The target was an NlpC/P60 family protein from Campylobacter.

Target sequence: MRVADLIGTPFSELDCFALVRKCYEIERGIVIPPARSPHDRAKMVFSEFLAEISSNWHRVNRQKGVCVALRYDMAHPKIVTHFGYMIDENHLIHTTSQTGAIMENIKIYEKLVEGYYDYK

Starting minibinder sequence: MDRRIRKVERRLRRYFKRHRISKSDQIVIRSYLYAIFRRSKNEEDLEKLVRNLKRTYRRNPKGFSKDIEDGLKFLKKQWKAVR

Here is the predicted structure of the unmutated complex.
Amino acid sequence: MRVADLIGTPFSELDCFALVRKCYEIERGIVIPPARSPHDRAKMVFSEFLAEISSNWHRVNRQKGVCVALRYDMAHPKIVTHFGYMIDENHLIHTTSQTGAIMENIKIYEKLVEGYYDYK
Amino acid sequence: MDRRIRKVERRLRRYFKRHRISKSDQIVIRSYLYAIFRRSKNEEDLEKLVRNLKRTYRRNPKGFSKDIEDGLKFLKKQWKAVR
């Protein structure tokens, strides 16, 4: 299976963080546990991501094979609400409820990028 | 599947060659093609995906090259023409 095979997967099947986890498994053989949200909400919100960063994630420079965190929601412009996986230095794969999984140039989101993170 | 996807993909490949579209831009344009095909279970879902393609293009116009902009426009046209 290749990361490109994920293109089109509906958001309801793989949300933004679940997509990142799947990409790590496919490309790097790394199994990342699901986010430890209270109860069954698996979506990564800023508070849940911060909990993961403090124990398992490290801030890195922009590069292939890492997570990108985005201040994606215009209603909450100061917090990270979205994640993607860097398929190369210039492109991410990410998913939204409107598109499902899709590859885009990270440059279209450059003002929204909070940072890049790699799993321990 | 299916014949529609293969027809559009073939036209897109010829388009990339004719207009010398970079590999970087091909990744983006092809990704939208596959997203449309995987998600289009009915007409309503297809229309929403096409609308989102238009919105994504407009979200940050400086982030799109002219080749991506033109390629997505071509993709939309071919998708509508190949039923």
């Amino acid at each position: 299976m290749r990361v490109a095979d994920l293109i089109g997967t509906p958001f309801s099947e793989l949300d933004c963080f679940a997509l990142v986890r799947k990409c790590y498994e496919i490309e790097r053989g790394i199994v990342i546990p699901p986010a430890r949200s209270p109860h069954d909400r698996a979506k990564m919100v800023f508070s849940e991501f911060l909990a993961e960063i403090s124990s398992n994630w490290h801030r890195v420079n922009r590069q292939k094979g890492v997570c990108v965190a985005l201040r994606y929601d215009m209603a909450h412009p100061k917090i990270v609400t979205h994640f993607g996986y860097m398929i190369d230095e210039n492109h991410l794969i990410h998913t939204t409820s409107q598109t499902g999984a899709i590859m885009e140039n990270i440059k279209i989101y450059e003002k929204l990028v909070e940072g890049y993170y790699d799993y321990k | 599947m299916d014949r529609r996807i293969r027809k559009v993909e073939r036209r897109l490949r010829r388009y990339f060659k004719r207009h010398r579209i970079s590999k970087s831009d091909q990744i983006v344009i092809r990704s939208y093609l596959y997203a449309i095909f995987r998600r289009s279970k009915n007409e309503e879902d297809l229309e929403k995906l096409v609308r989102n393609l238009k919105r994504t293009y407009r979200r940050n116009p400086k982030g799109f090259s002219k080749d991506i902009e033109d390629g997505l426009k071509f993709l939309k046209k071919q998708w509508k023409a190949v039923r």

Every binding outcome here was computed from predicted structures, and neither structures nor outcomes were measured.

## Step 1: Ser31 to Leu

Ser31, in the binder's helix 2, lay against target Met103 and hydrogen-bonded to its backbone. With Leu installed, the design was predicted to be a far inferior binder. It could no longer be placed reliably on the target, perhaps because leucine is bulkier and has no hydroxyl to offer that backbone.

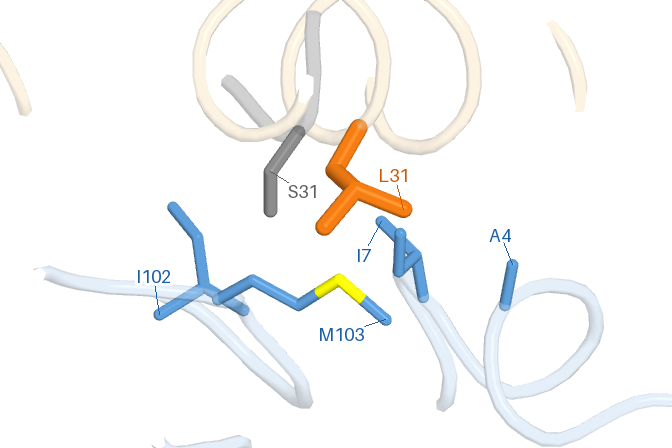
Ser31 to Leu overlaid on the earlier pose, with the old side chain gray, the new one orange, and target Ala4, Ile7, Ile102 and Met103 blue. The close-ups each come from a single predicted structure, whose polar contacts are dashed; the text goes by what most predictions agree on, which may be fewer bonds.

## Step 2: Arg38 to Trp

Binder Arg38, further along helix 2, rested on target Gly8 and Thr9. On mutation to Trp, predicted binding suffered badly. No dependable complex emerged. A rigid indole may fit this stretch of the target less readily than a flexible, polar arginine.

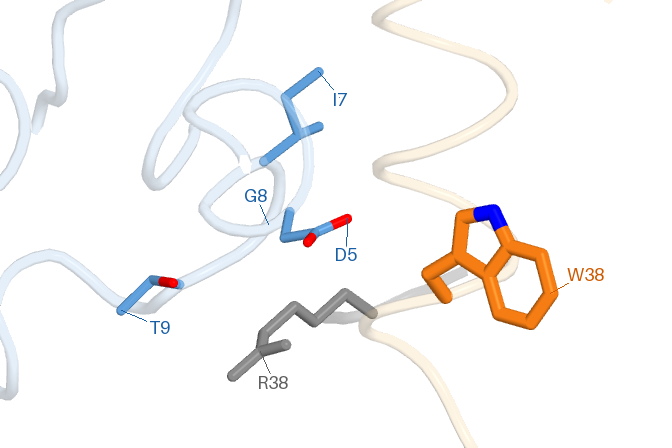
Arg38 to Trp beside target Asp5, Ile7, Gly8 and Thr9.

## Step 3: Val28 to Trp, Gly63 to Met

Binder Val28, in helix 2, touched target Glu104, while the binder's loop residue Gly63 grazed target Lys107 and Ile108. Mutated at both sites, the design was expected to bind much less strongly. Its placement became uncertain. Both mutations added bulk, so crowding was plausible, but neither could be singled out.

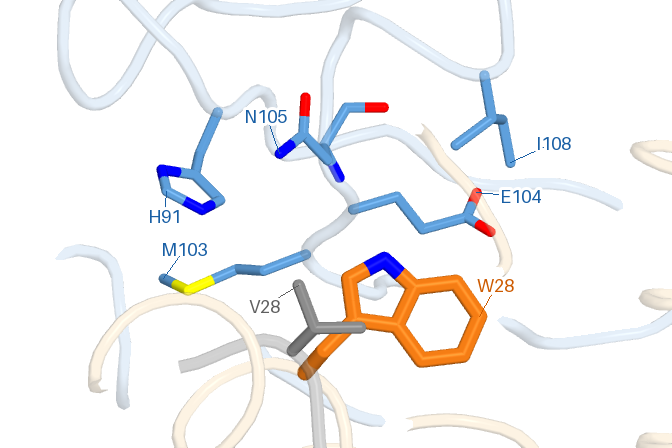
Val28 to Trp overlaid on the earlier pose, near target His91, Met103, Glu104 and Asn105.

## Step 4: Tyr34 to Phe

Binder Tyr34, in helix 2, leaned on Ile7 in a target loop. Computed binding after the mutation was on par with that of the running best, and the starting design was retained. Phe34 still met target Ile7, suggesting that the hydroxyl was dispensable. Binder Arg38 gained contact with target Asp5 and a hydrogen bond to the Ile7 backbone, and binder Thr56 reached target Ile108, without evident benefit.

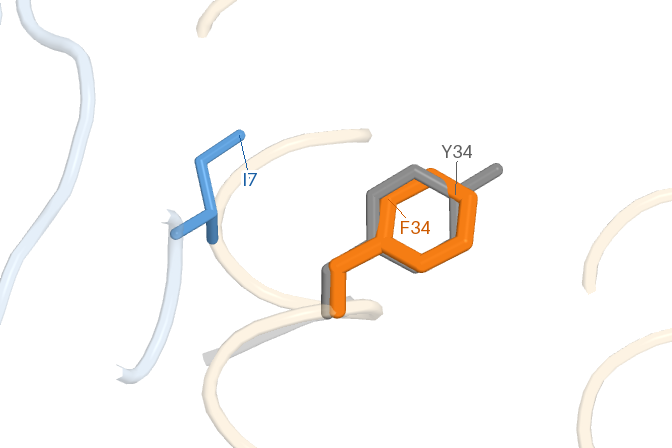
Tyr34 to Phe beside target Ile7.

## Step 5: Ser31 to Asn, Leu49 to Ser

Binder Ser31 bonded to the backbone of target Met103, and binder Leu49, in helix 3, touched target Thr99. With Asn and Ser installed, the modelled binder proved far inferior. It had no well-defined binding position. Asparagine may have been too large despite its polarity, or serine too small to replace leucine.

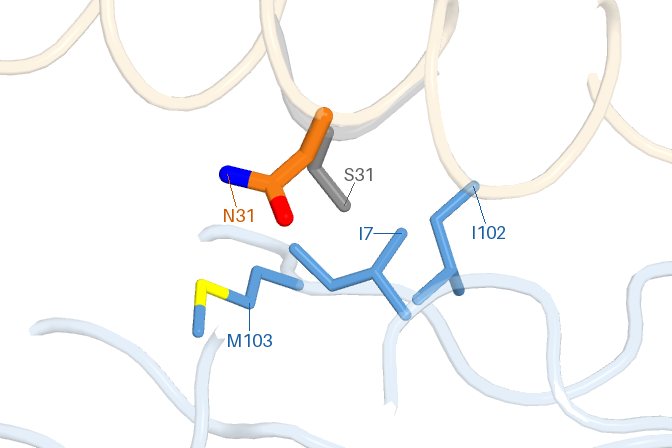
Ser31 to Asn overlaid on the earlier pose, near target Ile7, Ile102 and Met103.

## Step 6: Ser31 to Arg

This step replaced the binder's Ser31, the partner of target Met103, with a long, charged side chain. Predicted binding suffered severely, and no reliable arrangement was found. Leu, Asn and Arg all exceed serine in size, which suggested little room against this target strand.

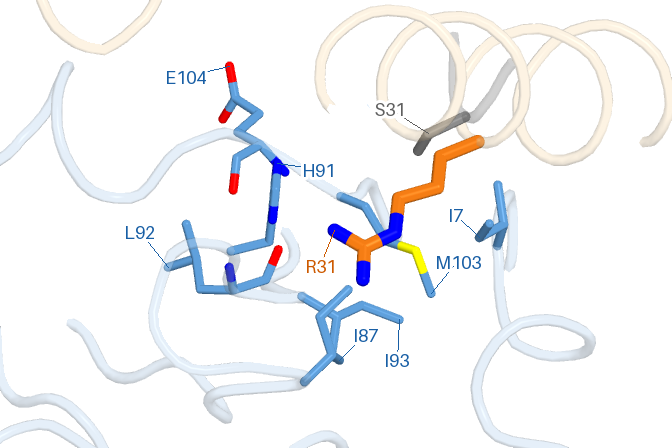
Ser31 to Arg overlaid on the earlier pose, near target Ile7, Ile87, His91 and Met103.

## Step 7: Ala35 to Leu

Binder Ala35, in helix 2, touched target Ile102. Carrying Leu there, the design was expected to bind much more strongly, and it became the running best. Leu35 reached both Thr99 and Ile102 of the target, probably filling space that a methyl group left open.

Binder Arg38 gained hydrogen bonds to the backbone of target Ala4 and Ile7, and binder Ser24 gained one to target Asn105, which may also have helped. Binder Ile27, Arg38 and Arg39 stopped packing against target Met103, Gly8 and Thr99, respectively.

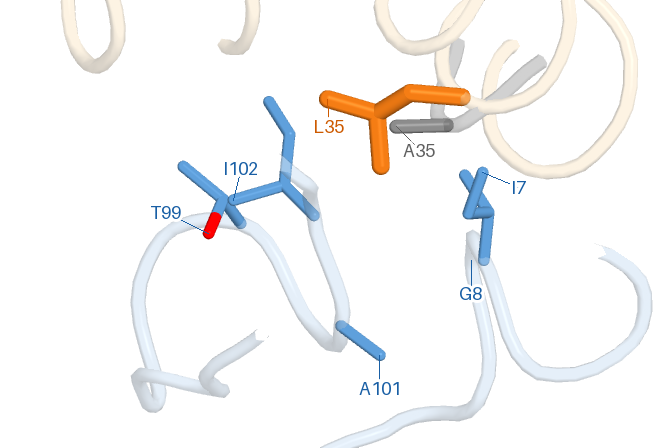
Ala35 to Leu among target Ile7, Gly8, Thr99, Ala101 and Ile102.

## Step 8: Ile27 to Asn, Leu53 to Thr

Binder Ile27, in helix 2, sat against target His91, and binder Leu53, in helix 3, brushed target Thr99 and Ile102. Modelled binding after these mutations was far worse than that of the running best. The complex was poorly defined. Making two hydrophobic residues polar could have weakened either the interface or the binder's own helix packing.

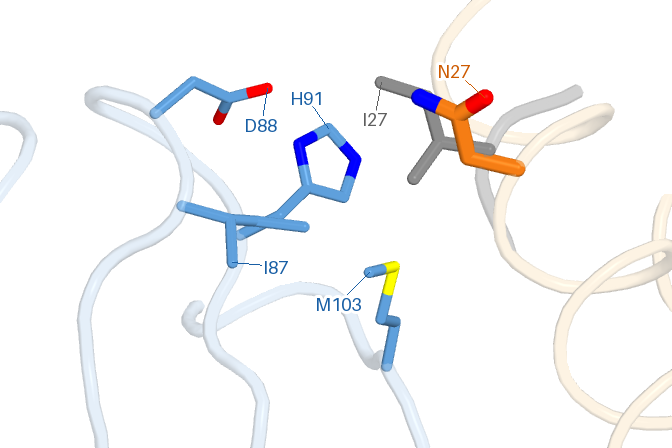
Ile27 to Asn overlaid on the earlier pose, near target Ile87, Asp88, His91 and Met103.

## Step 9: Tyr34 to Ala

Binder Tyr34 still rested on target Ile7. With Ala installed, the design was computed to be a far inferior binder. Ala34 also touched target Ile7, so the contacts alone did not explain the drop. Since Phe had been tolerated, a ring probably covered the isoleucine in a way a methyl could not.

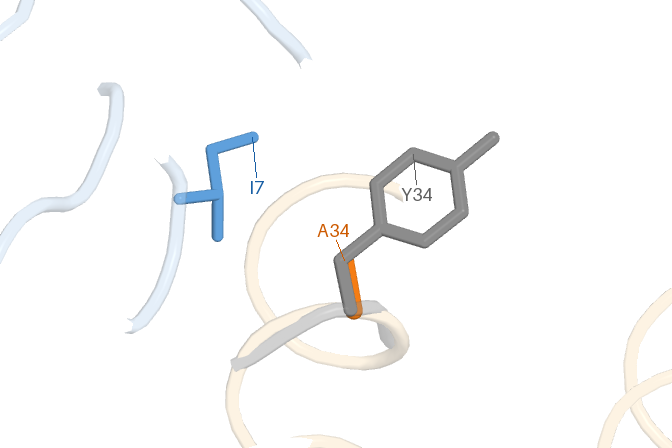
Tyr34 to Ala beside target Ile7.

## Step 10: Leu35 to Val, Arg39 to Pro

In the binder's helix 2, Leu35 spanned target Thr99 and Ile102, while Arg39 touched target Gly8 and bonded to the Thr99 backbone. Under the two mutations, predicted binding suffered heavily. Val35 kept only target Ile102, and Pro39 made no lasting contact.

Binder Arg38 lost its bonds to the target backbone, and binder Asn52 lost its bond to that of target Gln98, although binder Ile27 and Ser31 picked up target Met103 and Ile7, respectively. Valine's shorter reach, proline's distortion of the helix, or both may have been responsible.

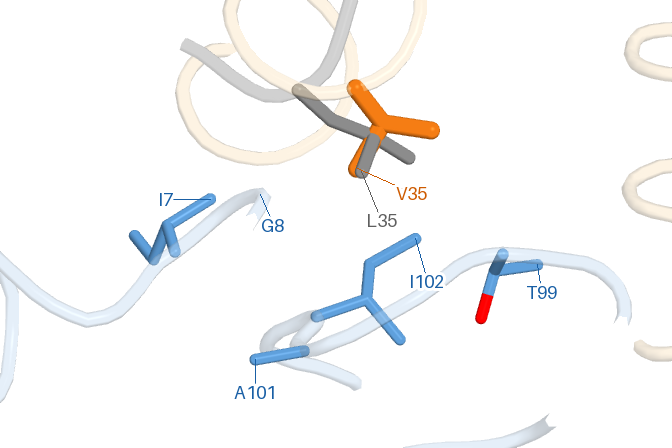
Leu35 to Val among target Ile7, Gly8, Thr99, Ala101 and Ile102.

## Step 11: Asn60 to Arg

Asn60, in a binder loop, touched target Ile108 and hydrogen-bonded to target Glu110 and the Lys107 backbone. Mutated to Arg, the design was expected to bind about as strongly, and the mutation was not kept. Arg60 lay along target Ile108 and Tyr109, so added packing may have offset the lost hydrogen bonds.

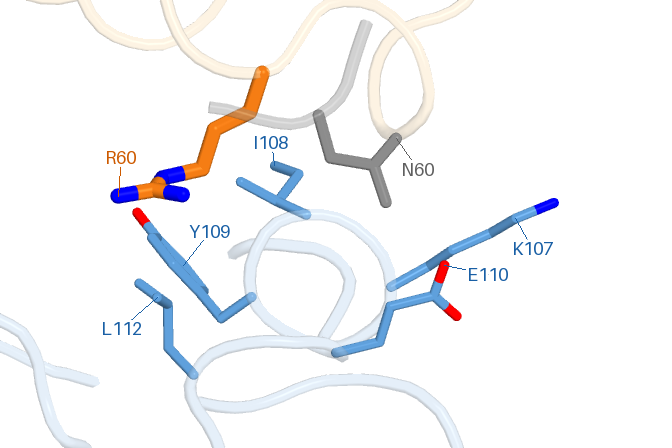
Asn60 to Arg beside target Lys107, Ile108, Tyr109 and Glu110.

## Step 12: Thr56 to Ser, Phe64 to Tyr

Binder Thr56, in helix 3, touched target Tyr109, whereas Phe64, in a binder loop, had no consistent target partner. Predicted binding after both mutations was better than that of the running best, and both were carried forward.

Ser56 hydrogen-bonded to target Glu104, while Tyr64 still made no stable contact. Binder Leu35 now reached target Ile7, and binder Arg39 again packed against target Thr99. The new bond was a plausible contributor, but neither mutation was tested alone.

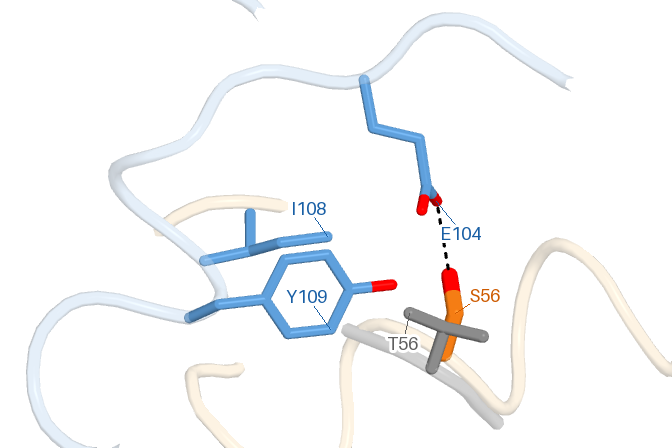
Thr56 to Ser beside target Glu104, Ile108 and Tyr109.

## Step 13: Glu69 to Leu

Binder Glu69, in helix 4, had no sustained contact with the target. With Leu installed, the design was modelled as an inferior binder. Leu69 found no partner either, and binder Leu35 lost touch with target Ile7. The effect appeared indirect, and the contacts did not reveal its cause.

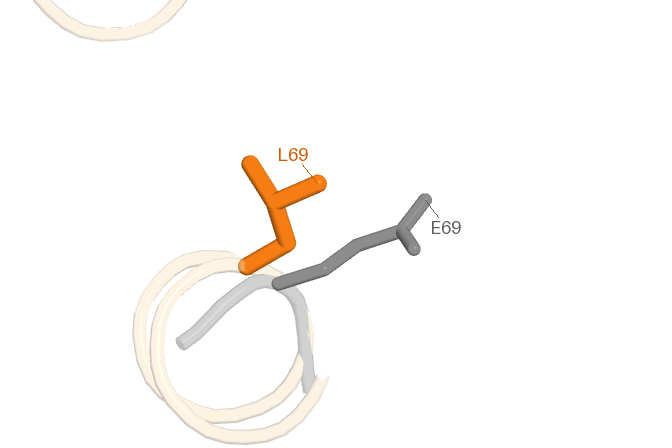
Glu69 to Leu, with no target residue near enough to draw.

## Step 14: Leu35 to Tyr, Arg38 to Glu

Binder Leu35 nestled among target Ile7, Thr99 and Ile102, and binder Arg38 bonded to the backbone of target Ala4 and Ile7. For this pair of mutations, computed binding suffered greatly. No trustworthy placement remained. Tyrosine may have overfilled the site, and glutamate cannot donate hydrogen bonds to backbone carbonyls, but the two effects were not separated.

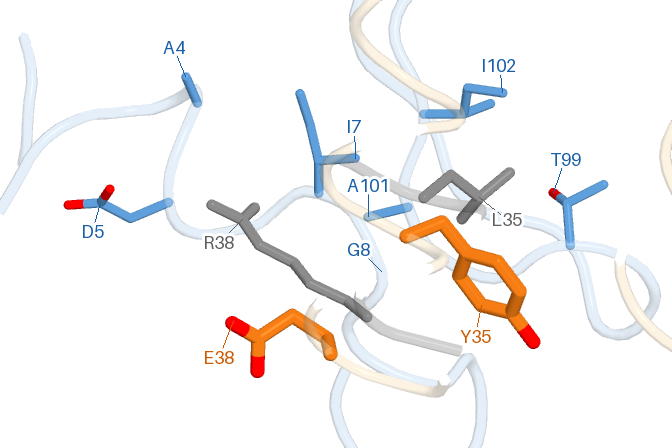
Leu35 to Tyr and Arg38 to Glu overlaid on the earlier pose, near target Ala4, Asp5, Ile7, Thr99 and Ile102.

## Step 15: Arg59 to Met

Arg59, in a binder loop, lay against target Tyr72. Given Met instead, the design was predicted to bind less strongly. Met59 touched target Tyr109 in place of Tyr72. Arginine's flat, charged group pairs well with aromatic rings, and losing that pairing was a possible cause.

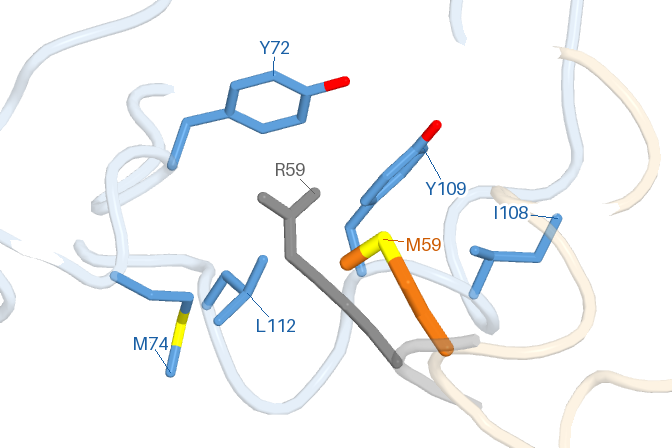
Arg59 to Met among target Tyr72, Met74, Ile108, Tyr109 and Leu112.

## Step 16: Tyr34 to Trp, Asn60 to Arg

Binder Tyr34 touched target Ile7, while binder Asn60 met target Ile108 and bonded to the Lys107 backbone. Computed binding after the mutations was worse than that of the running best. Trp34 kept target Ile7, and Arg60 spread across target Ile108, Tyr109 and Leu112 without the backbone bond.

Binder Leu35 lost target Ile7, binder Arg39 no longer packed against target Thr99, and binder Ser56 lost its bond to target Glu104. The larger ring may have shifted helix 2, but Arg60 had been neutral only in an earlier design, so the cause remained open.

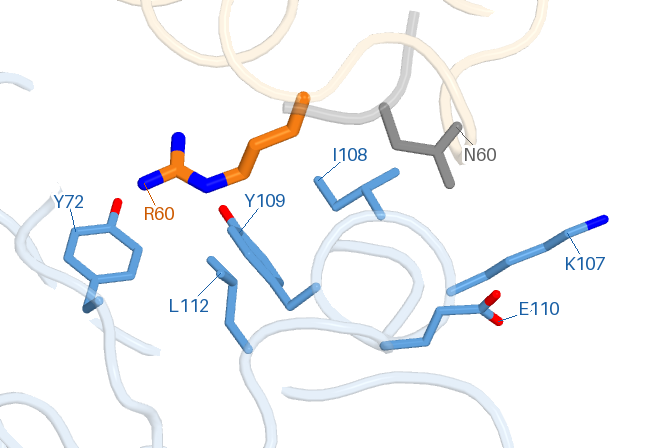
Asn60 to Arg among target Tyr72, Lys107, Ile108, Tyr109 and Leu112.

## The resulting design

The best design came from step 12 and carried Ala35 to Leu, Thr56 to Ser and Phe64 to Tyr. It was predicted to bind far better than the start, with a confidently modelled interface.

Final sequence: MDRRIRKVERRLRRYFKRHRISKSDQIVIRSYLYLIFRRSKNEEDLEKLVRNLKRSYRRNPKGYSKDIEDGLKFLKKQWKAVR

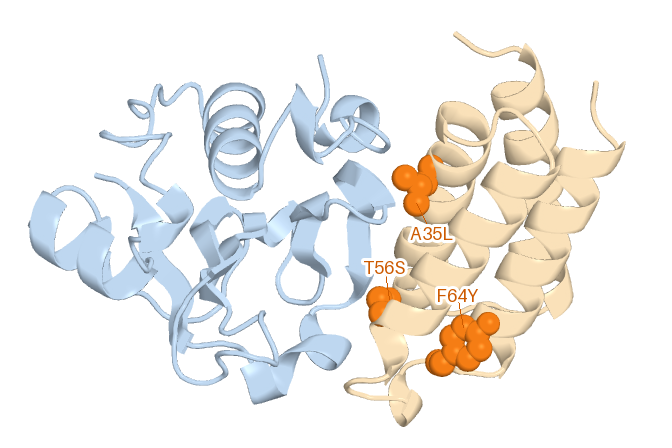
The whole final complex, with the target pale blue, the binder pale orange and the side chains that differ from the start as orange spheres.

## What the predictions favored

Binder helix 2 carried most of the interface. The predictions favored a small serine at 31 against the backbone of target Met103, Tyr or Phe at 34 over target Ile7, and leucine at 35 among target Ile7, Thr99 and Ile102. They also favored retaining binder Arg38 and Arg39, which bonded to the target backbone. Binder Ser24 and Ile27 met target His91, and binder Val28 and Tyr32 met target Glu104 and Ile102, though none of these was varied alone.

Beyond that helix, binder Leu49 and Asn52 lay against target Thr99 and Gln98. The predictions favored binder Arg59 against target Tyr72, and binder Ser56 near target Glu104 when introduced together with binder Tyr64. Position 60 accepted Asn or, as a single mutation, Arg.

They disfavored larger binder residues at 31, Ala at 34, Trp at 38, Met at 59 and Leu at 69. On the weaker evidence of paired mutations, they also argued against Trp at 28 or 34, Val or Tyr at 35, Glu at 38, Pro at 39, Met at 63, and polar replacements at 27, 49 and 53.